The target is a SiaC family regulatory phosphoprotein domain-containing protein from Crocinitomicaceae.

Target sequence: MNEFKTDGTPKTPSISGEVENGQISIKGICIPEDARNFFLPFRDWLLEFTEYTSNKINVEVDLEYFNTSTSNILLDVFKHLHRTAQSKEVSITWVYEEDDVDMKEVGEDYQIMVGDIIELKSKSILN

Starting minibinder sequence: MDLREYLRQIRRFARQQGLAVDITLDDDKFTATFTDPDGNEVYVLIFDEDGRVVSADDNDEPVVEFLRRQ

In silico complex, binder last:
């Protein structure tokens, strides 16, 4: 199956999925005009990839901001990954800037909803 | 001020005022809607990709002034 890649814009994240190493990345700012349509190609790819792969699946989420329309879609993605974790090795890293209390709390809320496959990771402002 | 920094300052203002904020995009304009804990809209600010305020009511002056000082 093919790799996945969407280039980021100032308003929408970059998204990549590397098939050979199981590395998936969502980075940037996420305020799409239509969140469902923006994420549909990635969701379709992820459903196929999680069925296809025999590798570890590592997902890094590094979003500086996302709005309410995006939040429900992310929850669906995380629930799918939680189900996948029953039979495959899956980890999700929620990256937040160390002074961003709000984004840390959002990650903690997702952790409560879908479990400890989500690990929180602060990043330094200096980096 | 670029969009990233503008979003950060909007979120800082909301937290300082005890408000929730959600930001939507339509026709290349952003709408920041600030709500109190009861769900009432307190401020509604429309801005463009350059951080220029496109629409604000006189009641929105506190958030406009906060952003100007940043």

All structures and binding outcomes described here come from computation, not from experiment.

## Mutant 1

R8K, D26K and F30I together score below the starting design, which remains the running best. On the binder's first helix, Arg8 forms salt bridges with target Glu64 and Glu97, whereas lysine reaches only Glu97. Ile30 loses the phenylalanine's packing against target Lys11 and Ile31. These losses probably outweigh any relief from removing binder Asp26, a negative charge beside target Glu33.

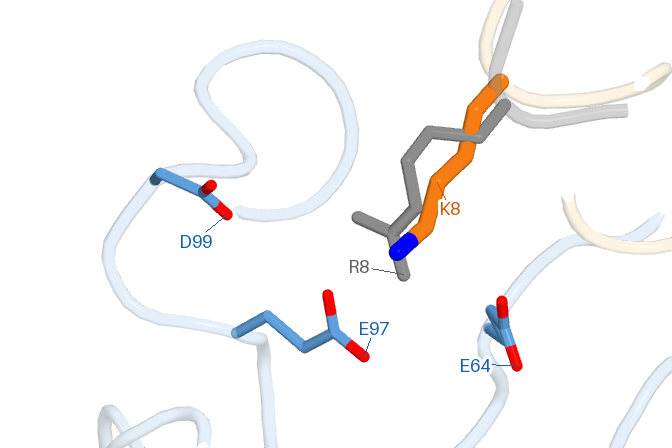
R8K, with the old side chain in gray, the new one in orange, and target Glu64, Glu97 and Asp99 in blue. Each close-up shows one of several predicted models, with close polar atoms joined by dashes; only those that persist from model to model count as bonds in the text.

## Mutant 2

With V21M, D22L and L25Y, all on the binder's first strand, computed binding goes down sharply. No reliable complex emerges, so only the old contacts offer clues. Binder Asp22 hydrogen-bonds to the backbone and side chain of target Thr68, which a leucine side chain cannot do.

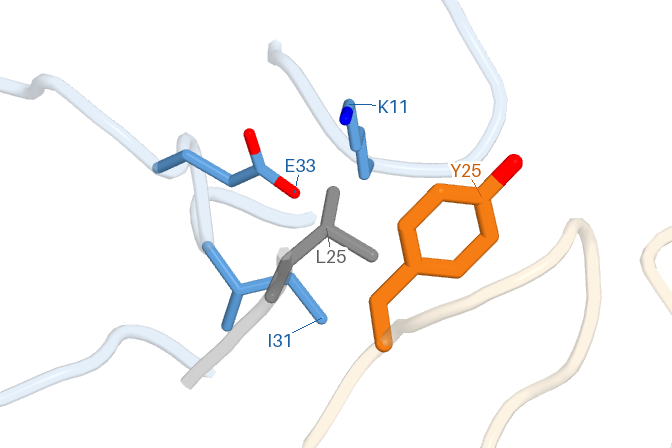
L25Y beside target Lys11, Ile31 and Glu33.

## Mutant 3

The combination of L7I, R11K and F30L is predicted to be tolerated, scoring about level with the running best, and is not kept. Binder Ile7 loses target Ile31, and Leu30 loses target Lys11. The binder's new Lys11 drops the arginine's hydrogen bond to the target's Glu64 backbone, but still lies against Tyr65 and pairs with Asp100. Preserving each position's chemical character seems to suffice here.

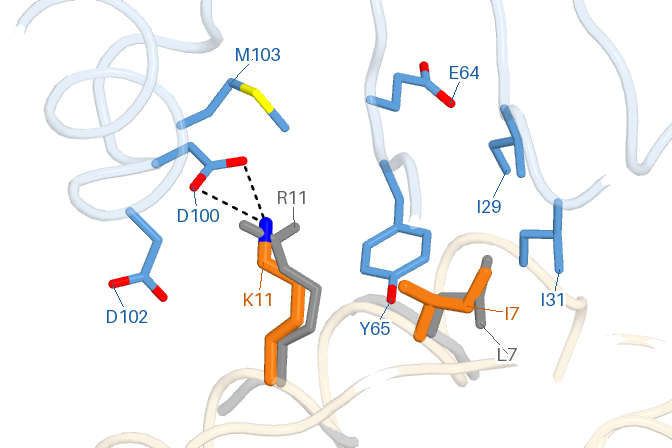
R11K and L7I among target residues including Ile29, Ile31, Glu64, Tyr65 and Asp100.

## Mutant 4

L3Y, V21L and E49Y are predicted to be very damaging. The binder cannot be placed with confidence. In the running best, Leu3 and Val21 only graze the target, while loop residue Glu49 forms a salt bridge with target Lys11. Losing that charge, or finding no room for the new rings, could explain the result.

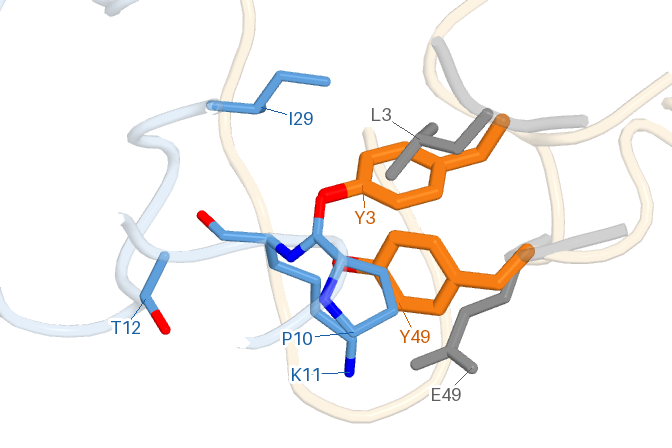
L3Y and E49Y laid onto the earlier design's pose, near target Pro10, Lys11, Thr12 and Ile29.

## Mutant 5

The pair D22T and L25K scores far below the running best, again without a dependable complex. Threonine lacks the carboxylate that binder Asp22 offers to target Thr68. Binder Leu25 rests against target Lys11 and Glu33, so a lysine there might be repelled by one even while attracted to the other.

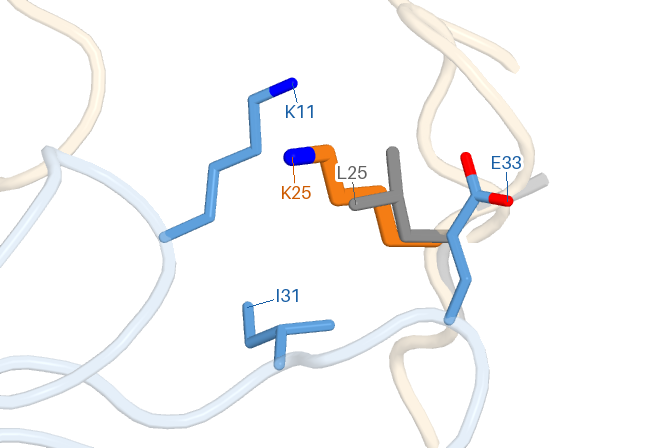
L25K superimposed on the earlier design's pose, with target Lys11, Ile31 and Glu33.

## Mutant 6

L25F and D26H are predicted to boost binding, and both are carried forward in a new running best. Binder Phe25 keeps the leucine's contact with target Lys11 but leaves Glu33. His26 now lies against that glutamate and hydrogen-bonds to it, where Asp26 presented a like charge.

Elsewhere, binder Leu3 gains contact with target Lys11, and binder Asp28 loses both its salt bridge to that lysine and its close approach to Glu33. Trading repulsion for a hydrogen bond is a plausible source of the gain, though the two changes cannot be credited separately.

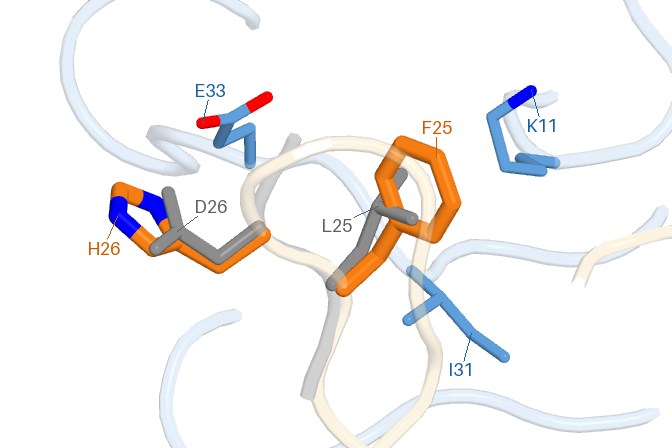
L25F and D26H with target Lys11, Ile31 and Glu33.

## Mutant 7

Computed binding goes down when V21L, F25V and I46E are added to the new running best. Binder positions 21 and 46 have little or no target contact before or after. Val25 touches target Ile31 and Glu33 in place of Lys11, while binder Leu7 and Ile23 both lose Ile31. The smaller residue may gain its contacts at its neighbours' expense.

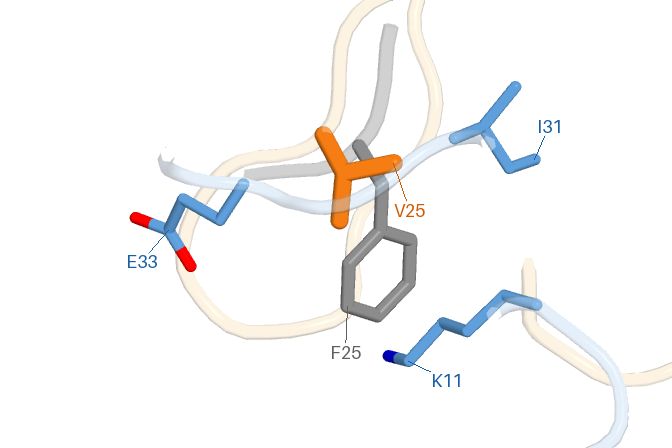
F25V next to target Lys11, Ile31 and Glu33.

## Mutant 8

R11K, R15H and F25V are predicted to diminish binding. The binder's Lys11 lacks the hydrogen bond to the target's Glu64 backbone, and His15 gives up the salt bridge that Arg15 makes with target Asp102 in the running best. Val25 again meets target Ile31 as binder Leu7 and Ile23 lose it, a recurrence that casts suspicion on position 25.

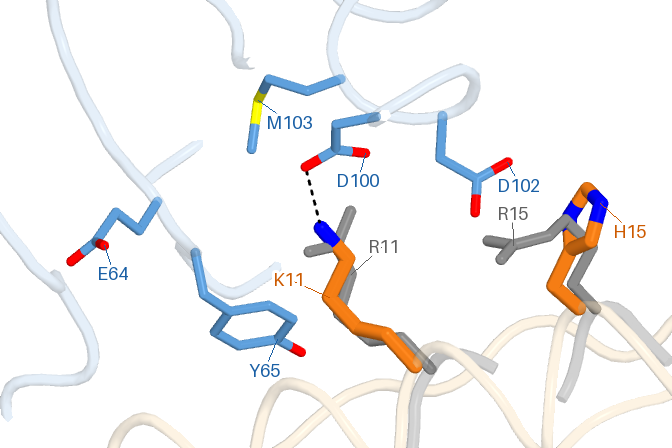
R11K and R15H with target Glu64, Tyr65, Asp100, Asp102 and Met103.

## Mutant 9

A mutant carrying D22E, F25V and F30V scores far below the running best. Binder Glu22 preserves the hydrogen bonds to target Thr68, so their loss is not the explanation here. Val25 moves off target Lys11, Val30 only brushes Lys11 and Ile31, and binder Leu7 loses target Ile31 and Tyr65. Removing both aromatic rings probably leaves the hydrophobic part of the interface underfilled, though the longer acid may also contribute.

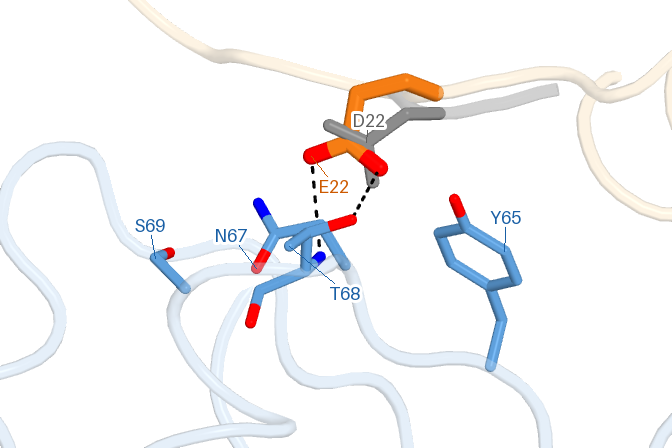
D22E alongside target Tyr65, Asn67, Thr68 and Ser69.

## Mutant 10

R8K, R15E and D22I send computed binding steeply down, leaving no trustworthy model of the complex. Binder Glu15 would put a negative charge where arginine pairs with target Asp102, and the Ile22 side chain cannot hydrogen-bond to target Thr68. Lys8 may also lose target Glu64, as it does in mutant 1.

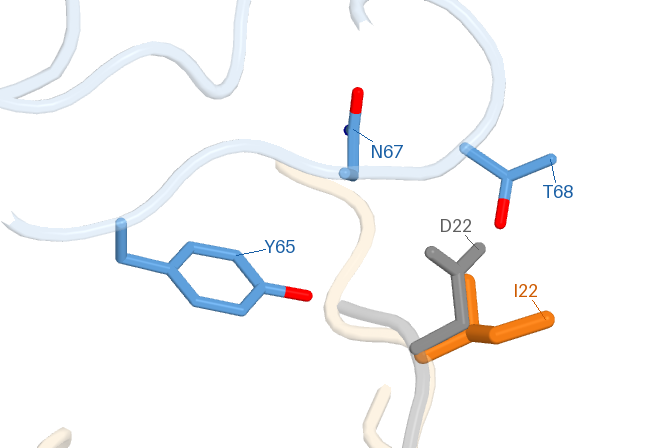
D22I placed on the earlier design's pose, near target Tyr65, Asn67 and Thr68.

## Mutant 11

Together, R12K and F25V are predicted to be damaging. Binder position 12 makes no lasting target contact with either side chain, so this comes closest to testing F25V alone. Once more, valine exchanges target Lys11 for Ile31, and binder Leu7 and Ile23 lose their hold on Ile31. The larger phenylalanine appears to support the surrounding packing better.

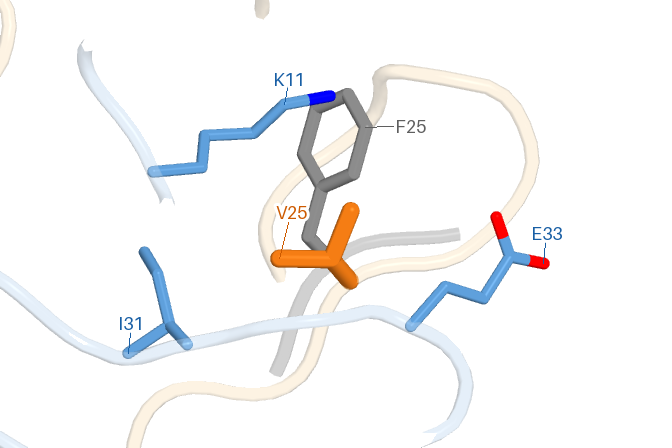
F25V and the target's Lys11, Ile31 and Glu33.

## Mutant 12

L3P with E49A is predicted to diminish binding greatly. Binder Leu3 lies against target Lys11 and Ile29, and Glu49 forms a salt bridge with the same lysine; neither replacement keeps a steady contact. Target Lys11 thus loses both a nonpolar neighbour and a charged partner. Proline might also alter the start of the binder's helix.

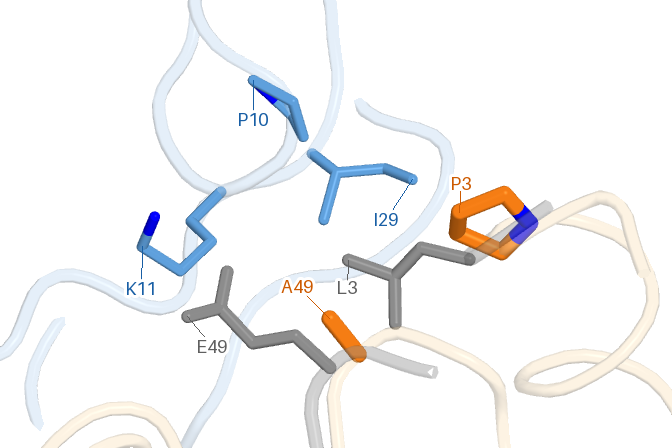
L3P and E49A near target Pro10, Lys11 and Ile29.

## Mutant 13

After R4S, R11L and D22H, computed binding goes down by a wide margin. Binder Ser4 loses the salt bridge to target Glu64. Leu11 still touches target Tyr65 but has no polar link to Asp100 or the Glu64 backbone, and His22 loses target Thr68. The binder shifts on the target, suggesting that these polar contacts together help fix its position.

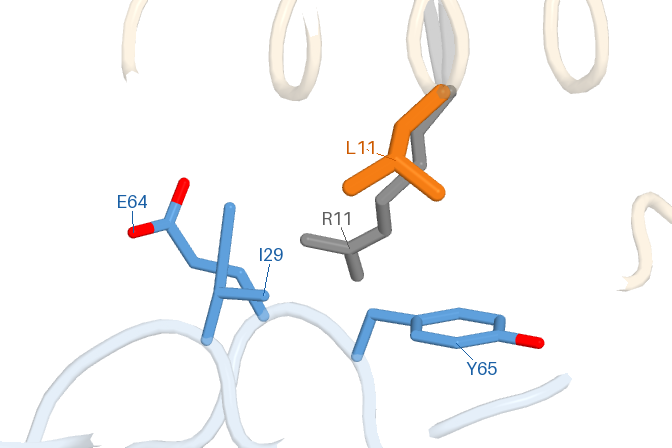
R11L with target Ile29, Glu64 and Tyr65, the old binder laid onto the new pose.

## Mutant 14

R11K, R15A and I23T score below the running best. The binder's Lys11 retains target Asp100 but not the bond to the Glu64 backbone, Ala15 loses target Asp102, and binder Arg8 no longer pairs with Glu64. Thr23 still touches target Ile31 and Tyr65 and hydrogen-bonds to the tyrosine, but the isoleucine's backbone bond to Tyr65 is gone. Weaker backbone pairing and lost salt bridges may both matter.

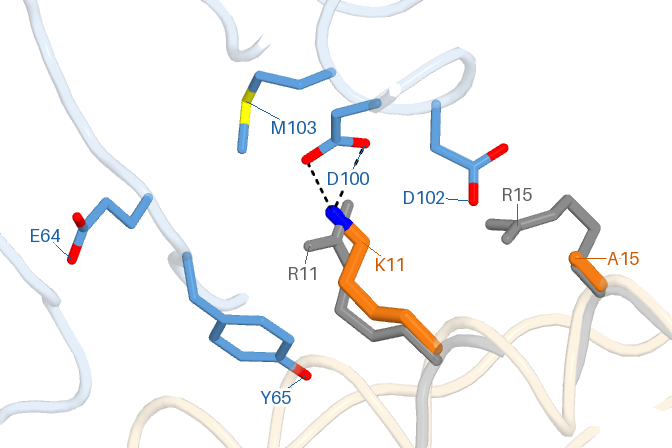
R11K and R15A beside target Glu64, Tyr65, Asp100, Asp102 and Met103.

## Mutant 15

With L7V, R15H and G51L, computed binding goes up, and all three join L25F and D26H in the running best. The contacts do not explain the gain. Binder Val7 keeps target Tyr65 but loses Ile29 and Ile31, His15 only skims target Asp102, and loop position 51 has no steady target contact either way. The Arg15 salt bridge is evidently dispensable in this combination.

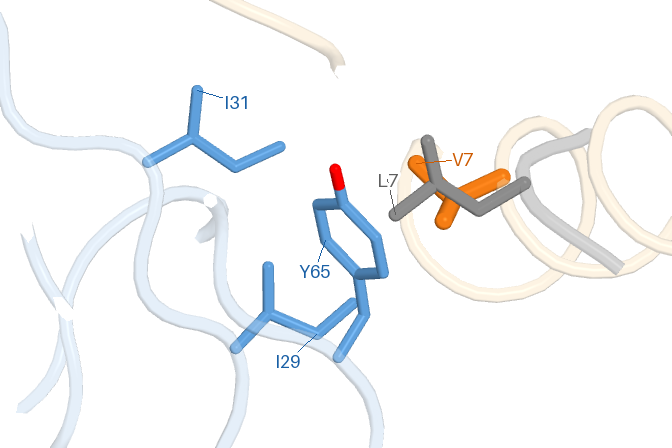
L7V with target Ile29, Ile31 and Tyr65.

## Mutant 16

Adding T24N, F25V and F30L is predicted to diminish binding. Binder Asn24 gains a hydrogen bond to target Asn67, but Val25 leaves target Lys11 and Leu30 scarcely reaches Lys11 or Ile31. Binder His26 also loses its bond to target Glu33, and Glu49 its salt bridge to target Lys11. The new hydrogen bond apparently cannot make up for shrinking both aromatic residues.

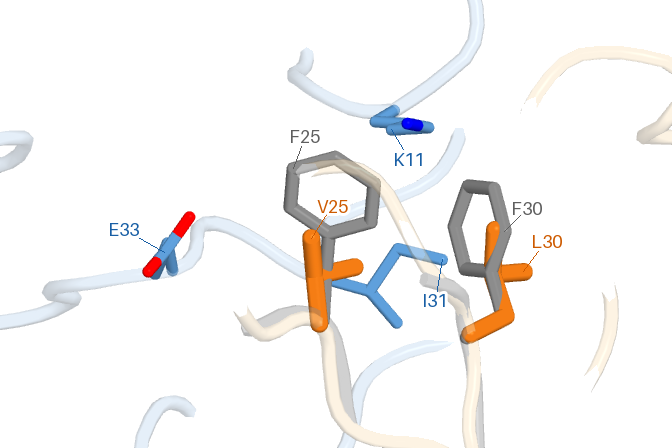
F25V and F30L near target Lys11, Ile31 and Glu33.

## Mutant 17

The changes R4L, V7M and D22E are predicted to be severely damaging, and the bound arrangement becomes uncertain. Leucine cannot reproduce binder Arg4's salt bridge with target Glu64, and methionine adds length where Val7 meets target Tyr65. Binder Glu22 can reach target Thr68, as mutant 9 shows, so its share of the loss is unclear.

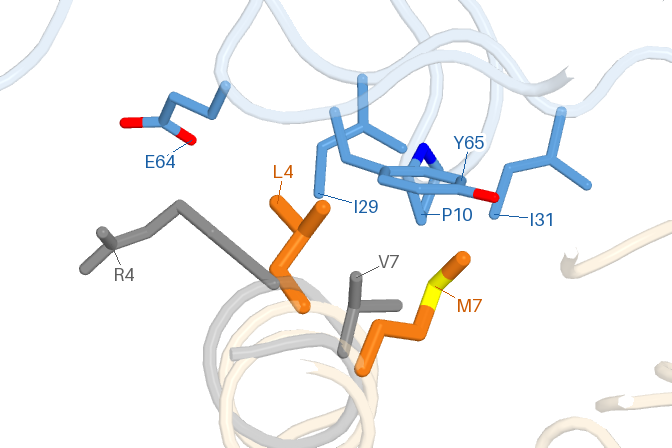
R4L and V7M overlaid on the earlier design's pose, with target Pro10, Ile29, Ile31, Glu64 and Tyr65.

## Mutant 18

R11K and V21L leave computed binding essentially unchanged and are not carried forward. This time the binder's lysine reproduces the arginine's contacts with target Tyr65, Asp100 and the Glu64 backbone. Leu21, like valine, only grazes target Tyr65. This suggests that earlier losses involving either change owe more to the accompanying ones.

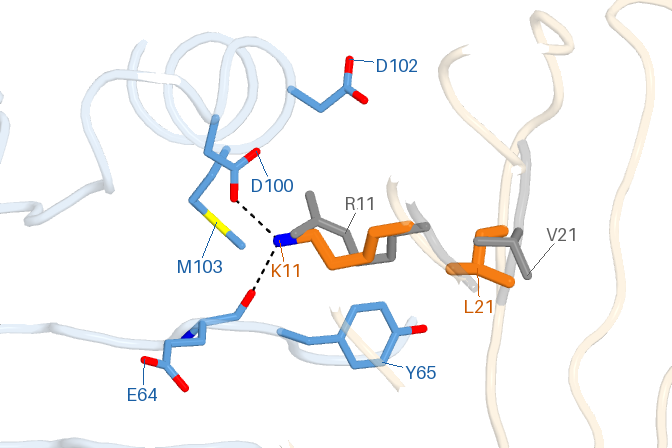
R11K and V21L among target Glu64, Tyr65, Asp100, Asp102 and Met103.

## Mutant 19

R8F combined with R11Y scores far below the running best and yields no convincing complex. The original binder arginines form salt bridges with target Glu97 and Asp100, respectively. Aromatic rings supply bulk without positive charge, which probably suits this acidic patch poorly.

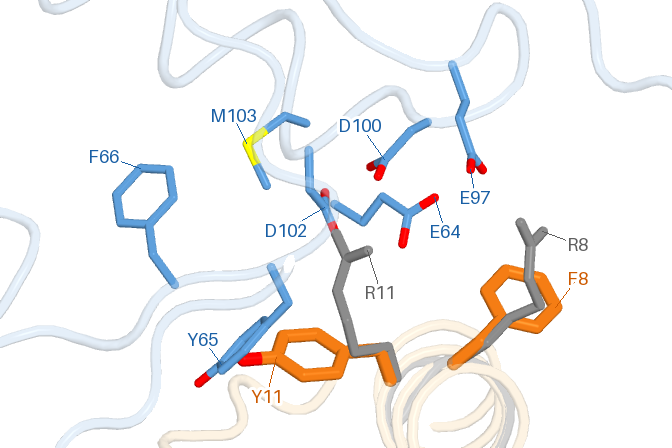
R11Y and R8F set onto the earlier design's pose, with target residues including Glu64, Tyr65, Glu97 and Asp100.

## The final design

The overall best is mutant 15, which carries L7V, R15H, L25F, D26H and G51L. It scores far above the starting design, and its interface is predicted with confidence.

Final sequence: MDLREYVRQIRRFAHQQGLAVDITFHDDKFTATFTDPDGNEVYVLIFDEDLRVVSADDNDEPVVEFLRRQ

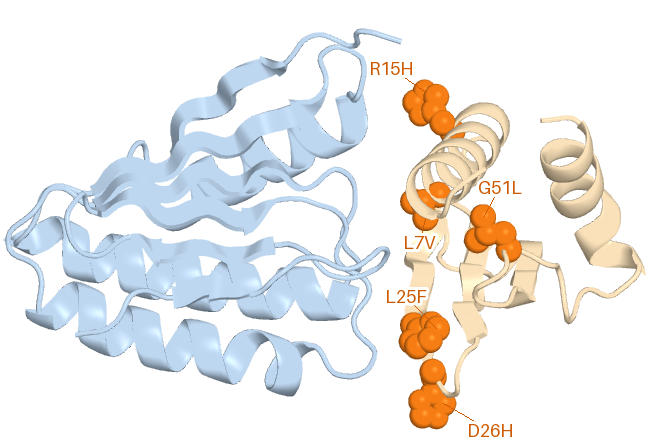
The whole final complex, with the target in pale blue, the binder in pale orange and the side chains that differ from the start as orange spheres.

## What this target wants from a binder

On the binder's first helix, the predictions favor positive charges at positions 4, 8 and 11, facing target Glu64, Glu97 and Asp100. Lysine can stand in for arginine at 11, and position 15 need not keep its salt bridge. An aliphatic residue at 7, even one as small as valine, suits target Tyr65.

Along the first strand, they favor Asp22 for hydrogen bonding to target Thr68, and Ile23 for covering target Ile31 and Tyr65 while its backbone pairs with Tyr65 and Asn67. Near target Glu33, they prefer His26, introduced together with Phe25, to the original acid. Around target Lys11, they favor the nonpolar surfaces of binder Leu3, Phe25 and Phe30, with Glu49 supplying the opposite charge.

The predictions argue against neutralizing binder positions 4, 8 or 11, shrinking Phe25 to valine, or removing Leu3 and Glu49 together. Leucine at 30 is tolerated in one combination, but isoleucine and valine there appear only in lower-scoring mutants. Replacing Asp22 calls for particular caution: although it is never changed alone, every mutant that alters it scores far below the running best.